# Redesigning a minibinder for a transposase IS200-like domain-containing protein

The target was a bacterial transposase IS200-like domain-containing protein.

Target sequence: MSQSLARNVVHLVFSTKNRRPLIRPEVRDRLFAYLAGTLNEMNCPAIKVGGVEDHVHLLFVLSKTLAMWDVVKDVKKGSSIWAKEHVNPDFYWQTGYAAFSVSRSNEERVTEYIVGQQEHHKKRTFQDEFRAFLRKHDIEWDERYVWD

Starting binder sequence: DEPTFSYQYDDDGNPLAAVEFRETDDGVSVRISYLDGEIVEVARPSIAEAEDIAARYFFEYMDELDQ

Structure prediction before any mutation:
Amino acid sequence: MSQSLARNVVHLVFSTKNRRPLIRPEVRDRLFAYLAGTLNEMNCPAIKVGGVEDHVHLLFVLSKTLAMWDVVKDVKKGSSIWAKEHVNPDFYWQTGYAAFSVSRSNEERVTEYIVGQQEHHKKRTFQDEFRAFLRKHDIEWDERYVWD
Amino acid sequence: DEPTFSYQYDDDGNPLAAVEFRETDDGVSVRISYLDGEIVEVARPSIAEAEDIAARYFFEYMDELDQ
């Protein structure tokens, strides 16, 4: 009986600065390959990388020897340099990131979501989803996001 | 129905928001609690969509902080 390393799967999301829609369809595959390559070089095997015009989704196995912020710094730094050359000279990532631990049972669901990112946006916009939630739960729309 | 939690960070790894996911009959409910006390509640059909919307709200929050 040998000890196995715990498998820590992370869904990492970050956006272009000011959510600018800079990631055009024609550059996406190259950007995603660059991000996946960076993850793999860091010993963080990439499961799937995708995204849309203003943010990216990175699904990967986090190395036991790296902190999450180490991964974020390296992927943002390298891809920002690349994107300034190939996408837009004013390209910046927004400060901050969202990171979610992904259970083994959810890996396929998250992978399929990333793959189908474009179809998801065709069906709904963020605002339509927000309004649908408010109507379904009979919540009056409030710009302040107040607590209950 | 036990909720699961995740966090949203600055680039130095400091948590700026906590996100609570709760499975429902219709999908996943999301409750985001920011350090400044703001709370956002939203629902999506799946966990992957719930994670995406939570991230998008966080990006909006970060835009406001970066003024």
């Amino acid at each position: 009986m040998s000890q196995s390393l715990a498998r820590n799967v992370v869904h990492l999301v970050f956006s272009t600065k000011n959510r600018r829609p800079l990631i055009r369809p024609e550059v996406r595959d190259r950007l995603f390959a660059y991000l996946a390559g960076t993850l793999n070089e860091m010993n963080c095997p990439a499961i799937k990388v995708g995204g849309v015009e203003d943010h990216v989704h990175l699904l990967f196995v986090l190395s036991k020897t790296l902190a999450m912020w180490d991964v974020v710094k390296d992927v943002k730094k390298g891809s920002s340099i690349w994107a300034k050359e190939h996408v837009n000279p004013d390209f910046y990532w927004q400060t901050g990131y969202a990171a979610f631990s992904v259970s083994r049972s959810n890996e396929e669901r998250v992978t399929e979501y990333i793959v189908g990112q474009q179809e998801h946006h065709k069906k709904r916009t963020f605002q339509d989803e927000f309004r649908a939630f408010l109507r379904k739960h009979d919540i009056e729309w409030d710009e302040r996001y107040v607590w209950d | 129905d036990e909720p699961t939690f995740s966090y949203q960070y600055d680039d130095d790894g400091n948590p700026l928001a906590a996100v609570e996911f709760r499975e429902t009959d219709d999908g996943v409910s999301v409750r985001i609690s920011y350090l400044d006390g703001e709370i956002v509640e939203v629902a999506r059909p799946s966990i992957a969509e719930a994670e995406d919307i939570a991230a998008r709200y966080f990006f909006e929050y970060m835009d406001e902080l970066d003024q």

All structures and binding effects described here were predicted by computer, not measured.

## F59→E

The binder's F59, in its helix, lay against the target's V13, F14, S15, R19 and H55. With F59→E in place, the target was predicted to be engaged far worse than by the starting design, which remained the reference, meaning the best design so far. The variant could not be placed reliably on the target, probably because a charged carboxylate was a poor substitute for a ring covering a partly nonpolar patch.

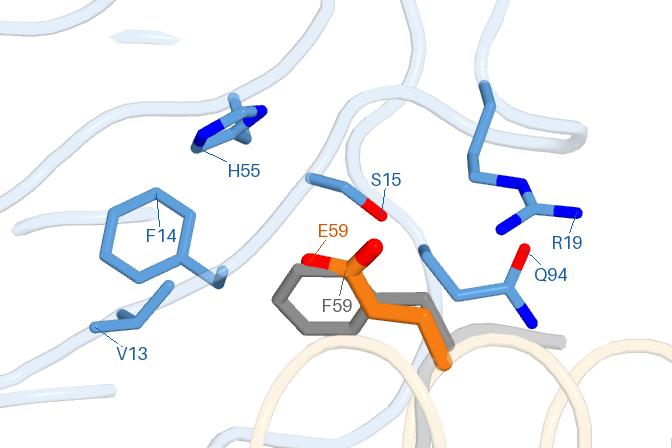
F59→E, with the old side chain in gray, the new one in orange, and target residues V13, F14, S15, R19 and H55 in blue. Here and below, any dashes link polar atoms that lie close in one sampled model; the description keeps to bonds found in a majority of the models.

## E51→K

E51, also in the binder's helix, hydrogen-bonded to the target's H11 and rested on its F100. The way I see it, E51→K was a large predicted loss for binding, and it was dropped. No convincing binding mode emerged. Lysine is longer, positively charged and unable to accept a hydrogen bond, so it may have been a poor partner for H11.

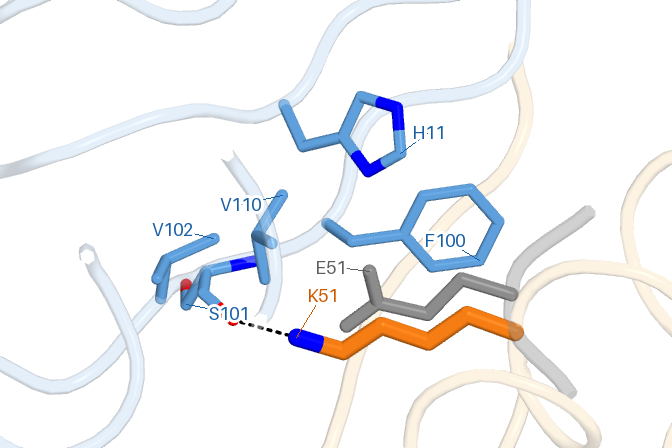
E51→K beside the target's H11, F100 and S101.

## S46→D

S46 sat in the binder loop just before the helix, with no consistent target contact. My note on S46→D: probably a better binder, going by the prediction. This variant became the reference. The aspartate had no lasting contact either, so the contacts did not explain the gain. Its negative charge may have stabilized the start of the helix.

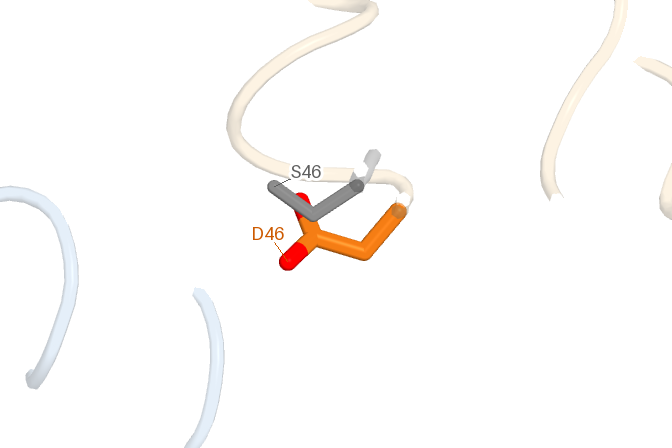
S46→D, with no target residue near enough to draw.

## R56→Y + M62→T

This variant changed two binder helix residues: R56, which hydrogen-bonded to the target's H121, and M62, which touched the target's Q94 and T95. With R56→Y + M62→T in place, modelled engagement was far worse than with the reference, and neither change was kept. The complex was too uncertain to interpret. A rigid ring might have crowded the interface, or threonine might have weakened the helix, but their effects could not be separated.

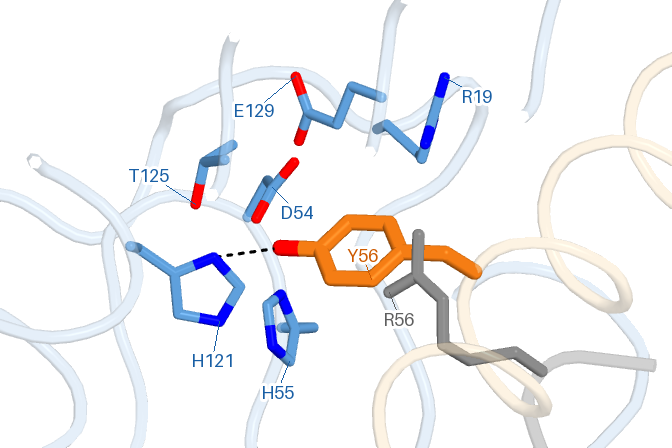
R56→Y among the target's R19, H55, H121 and T125.

## F58→H

The binder's F58 reached from the helix to the target's G96 and Y97. As I read the prediction, F58→H was a loss for binding, so phenylalanine stayed. Histidine still touched Y97 and hydrogen-bonded to its backbone, but lost G96, while the binder's E60 lost contact with the target's R19. The new bond apparently did not make up for a smaller, more polar ring.

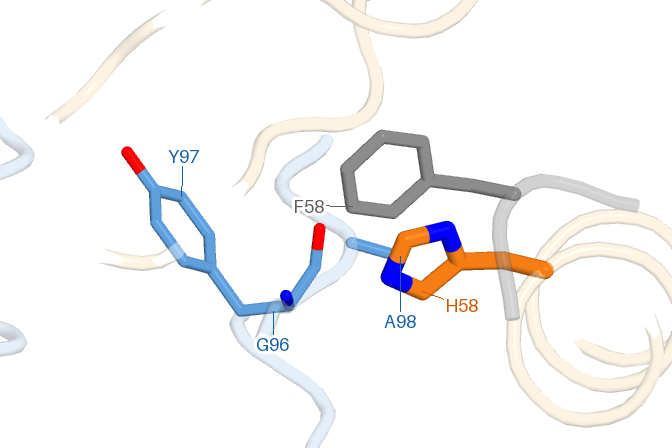
F58→H next to the target's G96, Y97 and A98.

## F58→M

The same binder ring over the target's G96 and Y97 was next replaced with methionine. The computed verdict on F58→M was a probably worse binder, and the reference stood. Methionine kept those neighbors and added the target's A98, with contacts both gained and lost elsewhere. Being hydrophobic was seemingly not enough: a flexible chain may have covered this surface less well than a flat ring.

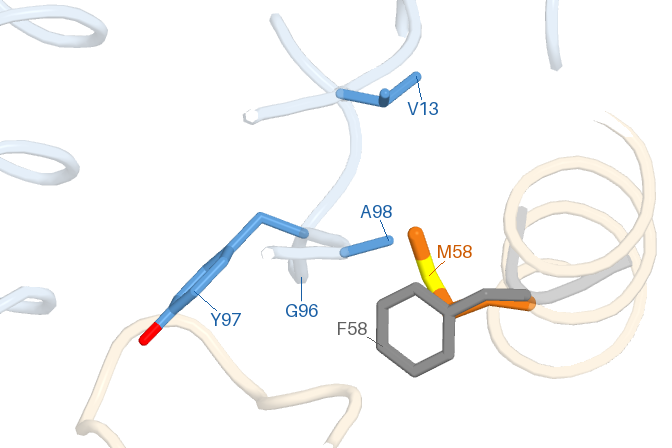
F58→M with the target's V13, G96, Y97 and A98.

## Y9→V

Y9, in the binder's first strand, leaned on the target's Y97, and their backbones shared a hydrogen bond. With Y9→V in place, the target was predicted to be engaged worse than by the reference, and the change was discarded. There was no dependable bound structure. Valine generally suits strands and can make the same backbone bond, so the cause remained unclear.

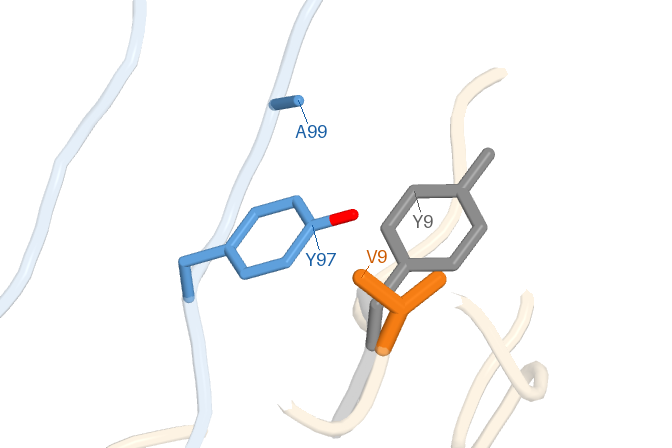
Y9→V, laid onto the earlier design's pose, near the target's Y97 and A99.

## F21→W

F21, in the binder's second strand, sat against the target's F100. To my eye, F21→W was a non-event for predicted binding, and it was not adopted. Tryptophan left F100 and only grazed the target's N106. Meanwhile the binder's V19 met F100 and its Y9 met the target's A99, which may have compensated.

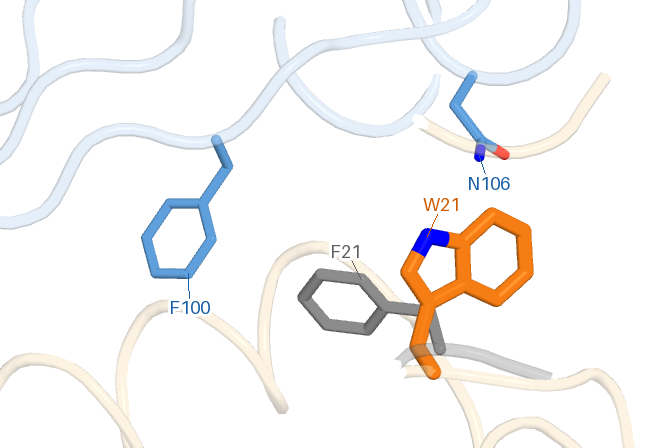
F21→W alongside the target's F100 and N106.

## F58→Y

This change added a hydroxyl to the binder's F58, the helix residue covering the target's G96 and Y97. My note on F58→Y: expected to be a far worse binder. It was rejected, and no trustworthy complex was found. The hydroxyl may have lacked room or a bonding partner. Together with histidine and methionine, tyrosine suggested a site closely fitted to a plain, nonpolar ring.

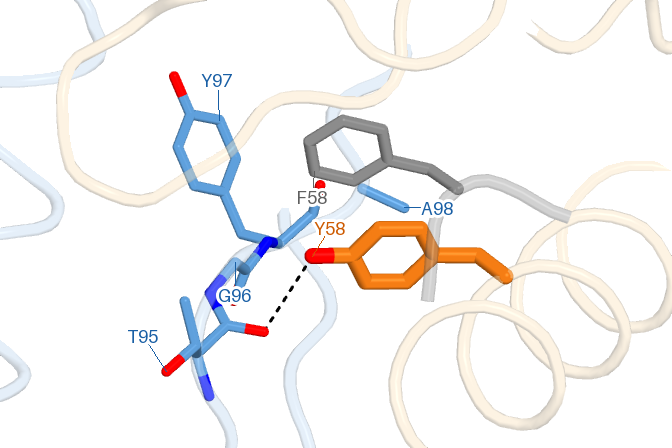
F58→Y by the target's T95, G96, Y97 and A98.

## D52→H

In the reference, the binder's helix residue D52 touched the target's H57 and Y113 and hydrogen-bonded to the latter. With D52→H in place, predicted engagement was far worse, so aspartate remained. The variant's position on the target was left unresolved. A bulkier, mostly neutral ring probably could not reproduce the small carboxylate's fit against Y113.

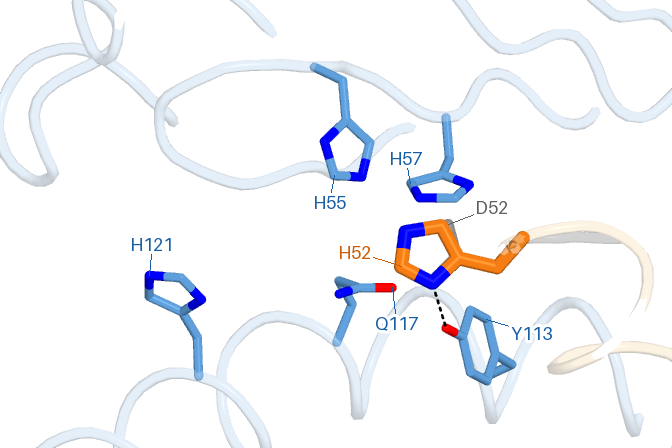
D52→H amid the target's H55, H57, Y113, Q117 and H121.

## R56→M

The binder's R56, the helix residue hydrogen-bonded to the target's H121, was now changed alone. The way I see it, R56→M was a predicted gain for binding, and it joined S46→D in the reference. Methionine nestled against the target's H55 and H121, while the binder's F59 shifted from the target's R19 and H55 toward Q94, G96 and Y97. A flexible, uncharged chain may have suited the histidine rings better than arginine did.

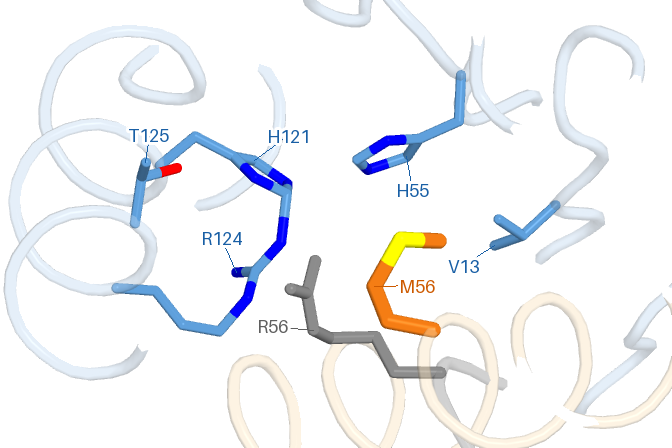
R56→M with the target's V13, H55, H121 and R124.

## E51→Q

This change turned the binder's E51, still bonded to the target's H11 and lying on F100, from an acid into an amide. The computed verdict on E51→Q was a far better binder, and the variant became the reference. Glutamine kept those contacts and added a hydrogen bond to the backbone of the target's S101. The binder's A55 also reached F100.

An amide can both donate and accept hydrogen bonds while retaining glutamate's shape. That could explain its advantage over glutamate, which normally only accepts, and lysine, which only donates.

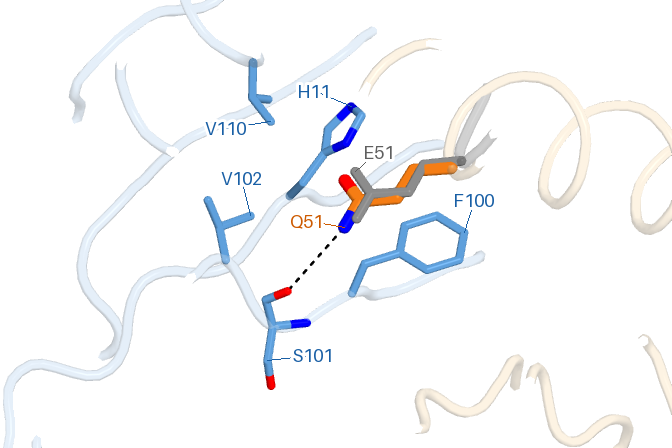
E51→Q beside the target's H11, F100 and S101.

## D11→N

The binder's loop residue D11 formed a salt bridge with the target's K76, touched T95 and hydrogen-bonded to the backbone of G96. With D11→N in place, the target was predicted to be engaged about as well as by the reference, which stayed unchanged. Asparagine preserved the T95 and G96 contacts and held K76 through a hydrogen bond. Shape and polarity seemed to matter more here than charge.

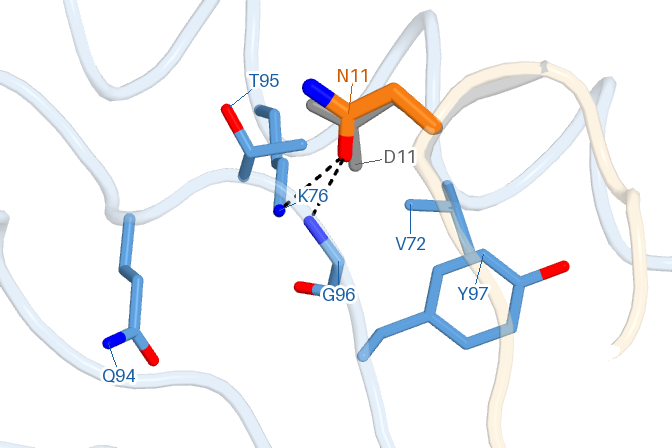
D11→N near the target's K76, T95 and G96.

## S6→A

S6, in the binder's first strand, rested against the target's F100. As I read it, S6→A made no real difference to modelled binding, and serine was retained. Alanine touched F100 too, suggesting that a small side chain sufficed with or without the hydroxyl.

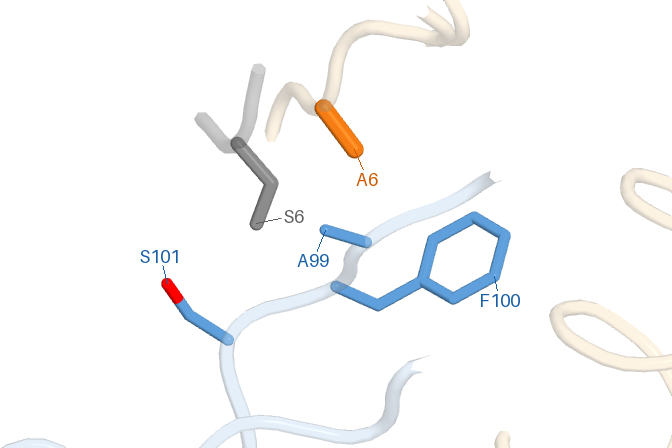
S6→A next to the target's A99, F100 and S101.

## Q8→F + Y9→S

Two neighbors in the binder's first strand changed together. Q8 had touched the target's A98, while Y9 had lain against the target's Y97 and bonded to its backbone. My note on Q8→F + Y9→S: predicted to be a better binder. Both changes entered the reference.

F8 spanned the target's A98 and F100, and S9 kept the contact and backbone bond with Y97. The binder's S6 and Y7 gained hydrogen bonds to the target's S101 backbone and Y97, respectively, though some helix contacts fell away. Extra nonpolar coverage or a closer fit between the strands may have helped, but neither change was tried alone, so the credit belonged to the pair.

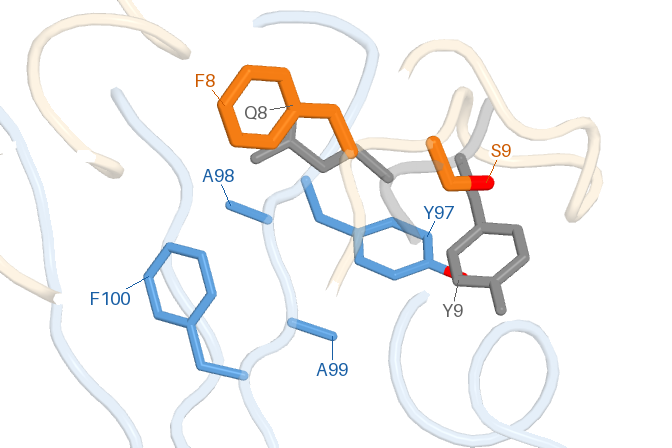
Q8→F + Y9→S along the target's Y97, A98, A99 and F100.

## D63→K

D63, near the end of the binder's helix, made a salt bridge with the target's R19. With D63→K in place, computed engagement was about equal to that of the reference, which kept its aspartate. Lysine found no stable partner, and the binder's Q51 lost its bond to the target's S101 backbone. The salt bridge was perhaps exposed enough to contribute little. The result also hinted that the S101 bond was not the whole reason for glutamine's earlier gain.

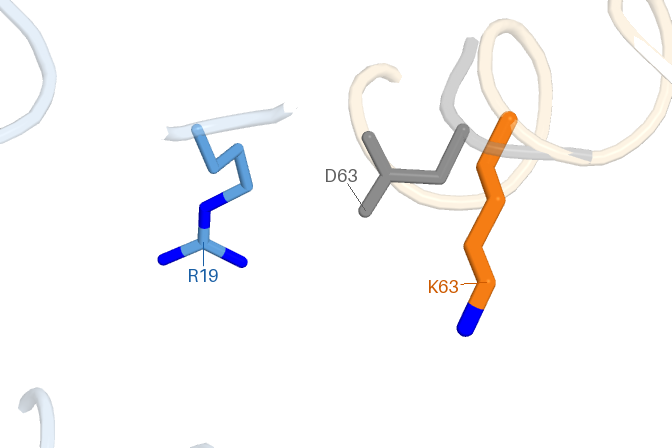
D63→K and the target's R19.

## The design with Q8→F + Y9→S + S46→D + E51→Q + R56→M

The best design overall combined these five changes and was predicted to bind far better than the start. Its interface was modelled with confidence, and the binder's D46 now formed a salt bridge with the target's R109, a contact not seen when that change was introduced.

Final binder sequence: DEPTFSYFSDDDGNPLAAVEFRETDDGVSVRISYLDGEIVEVARPDIAEAQDIAAMYFFEYMDELDQ

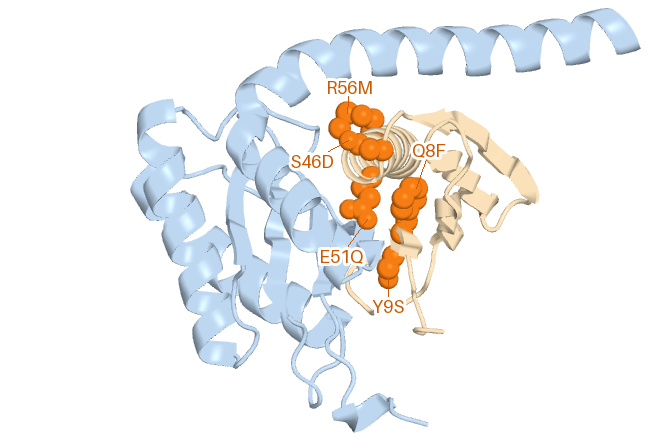
The whole final complex, with the target in pale blue, the binder in pale orange and the side chains that differ from the start as orange spheres.

## What this target wants from a binder

The predictions favored a binder strand paired, backbone to backbone, with the target's Y97 to S101 stretch, and a helix lying alongside. On the strand, F8 with S9 did best, with the ring joining the binder's V19 and F21 around the target's F100. Valine at binder position 9 was disfavored.

Along the binder's helix, the predictions favored a neutral amide at 51 facing the target's H11, a small acid at 52 for its Y113, and a flexible nonpolar chain at 56. They also preferred phenylalanine at both 58 and 59, covering the target's G96 to A98 and V13 to S15 stretches, and aspartate at 46, just ahead of the helix.

The binder residues to avoid, on these predictions, were lysine at 51, histidine at 52, glutamate at 59, any of histidine, methionine or tyrosine at 58, and Y56 combined with T62. Binder positions 6, 11, 21 and 63 each tolerated the one change tried, which suggested more freedom there than in the middle of the helix.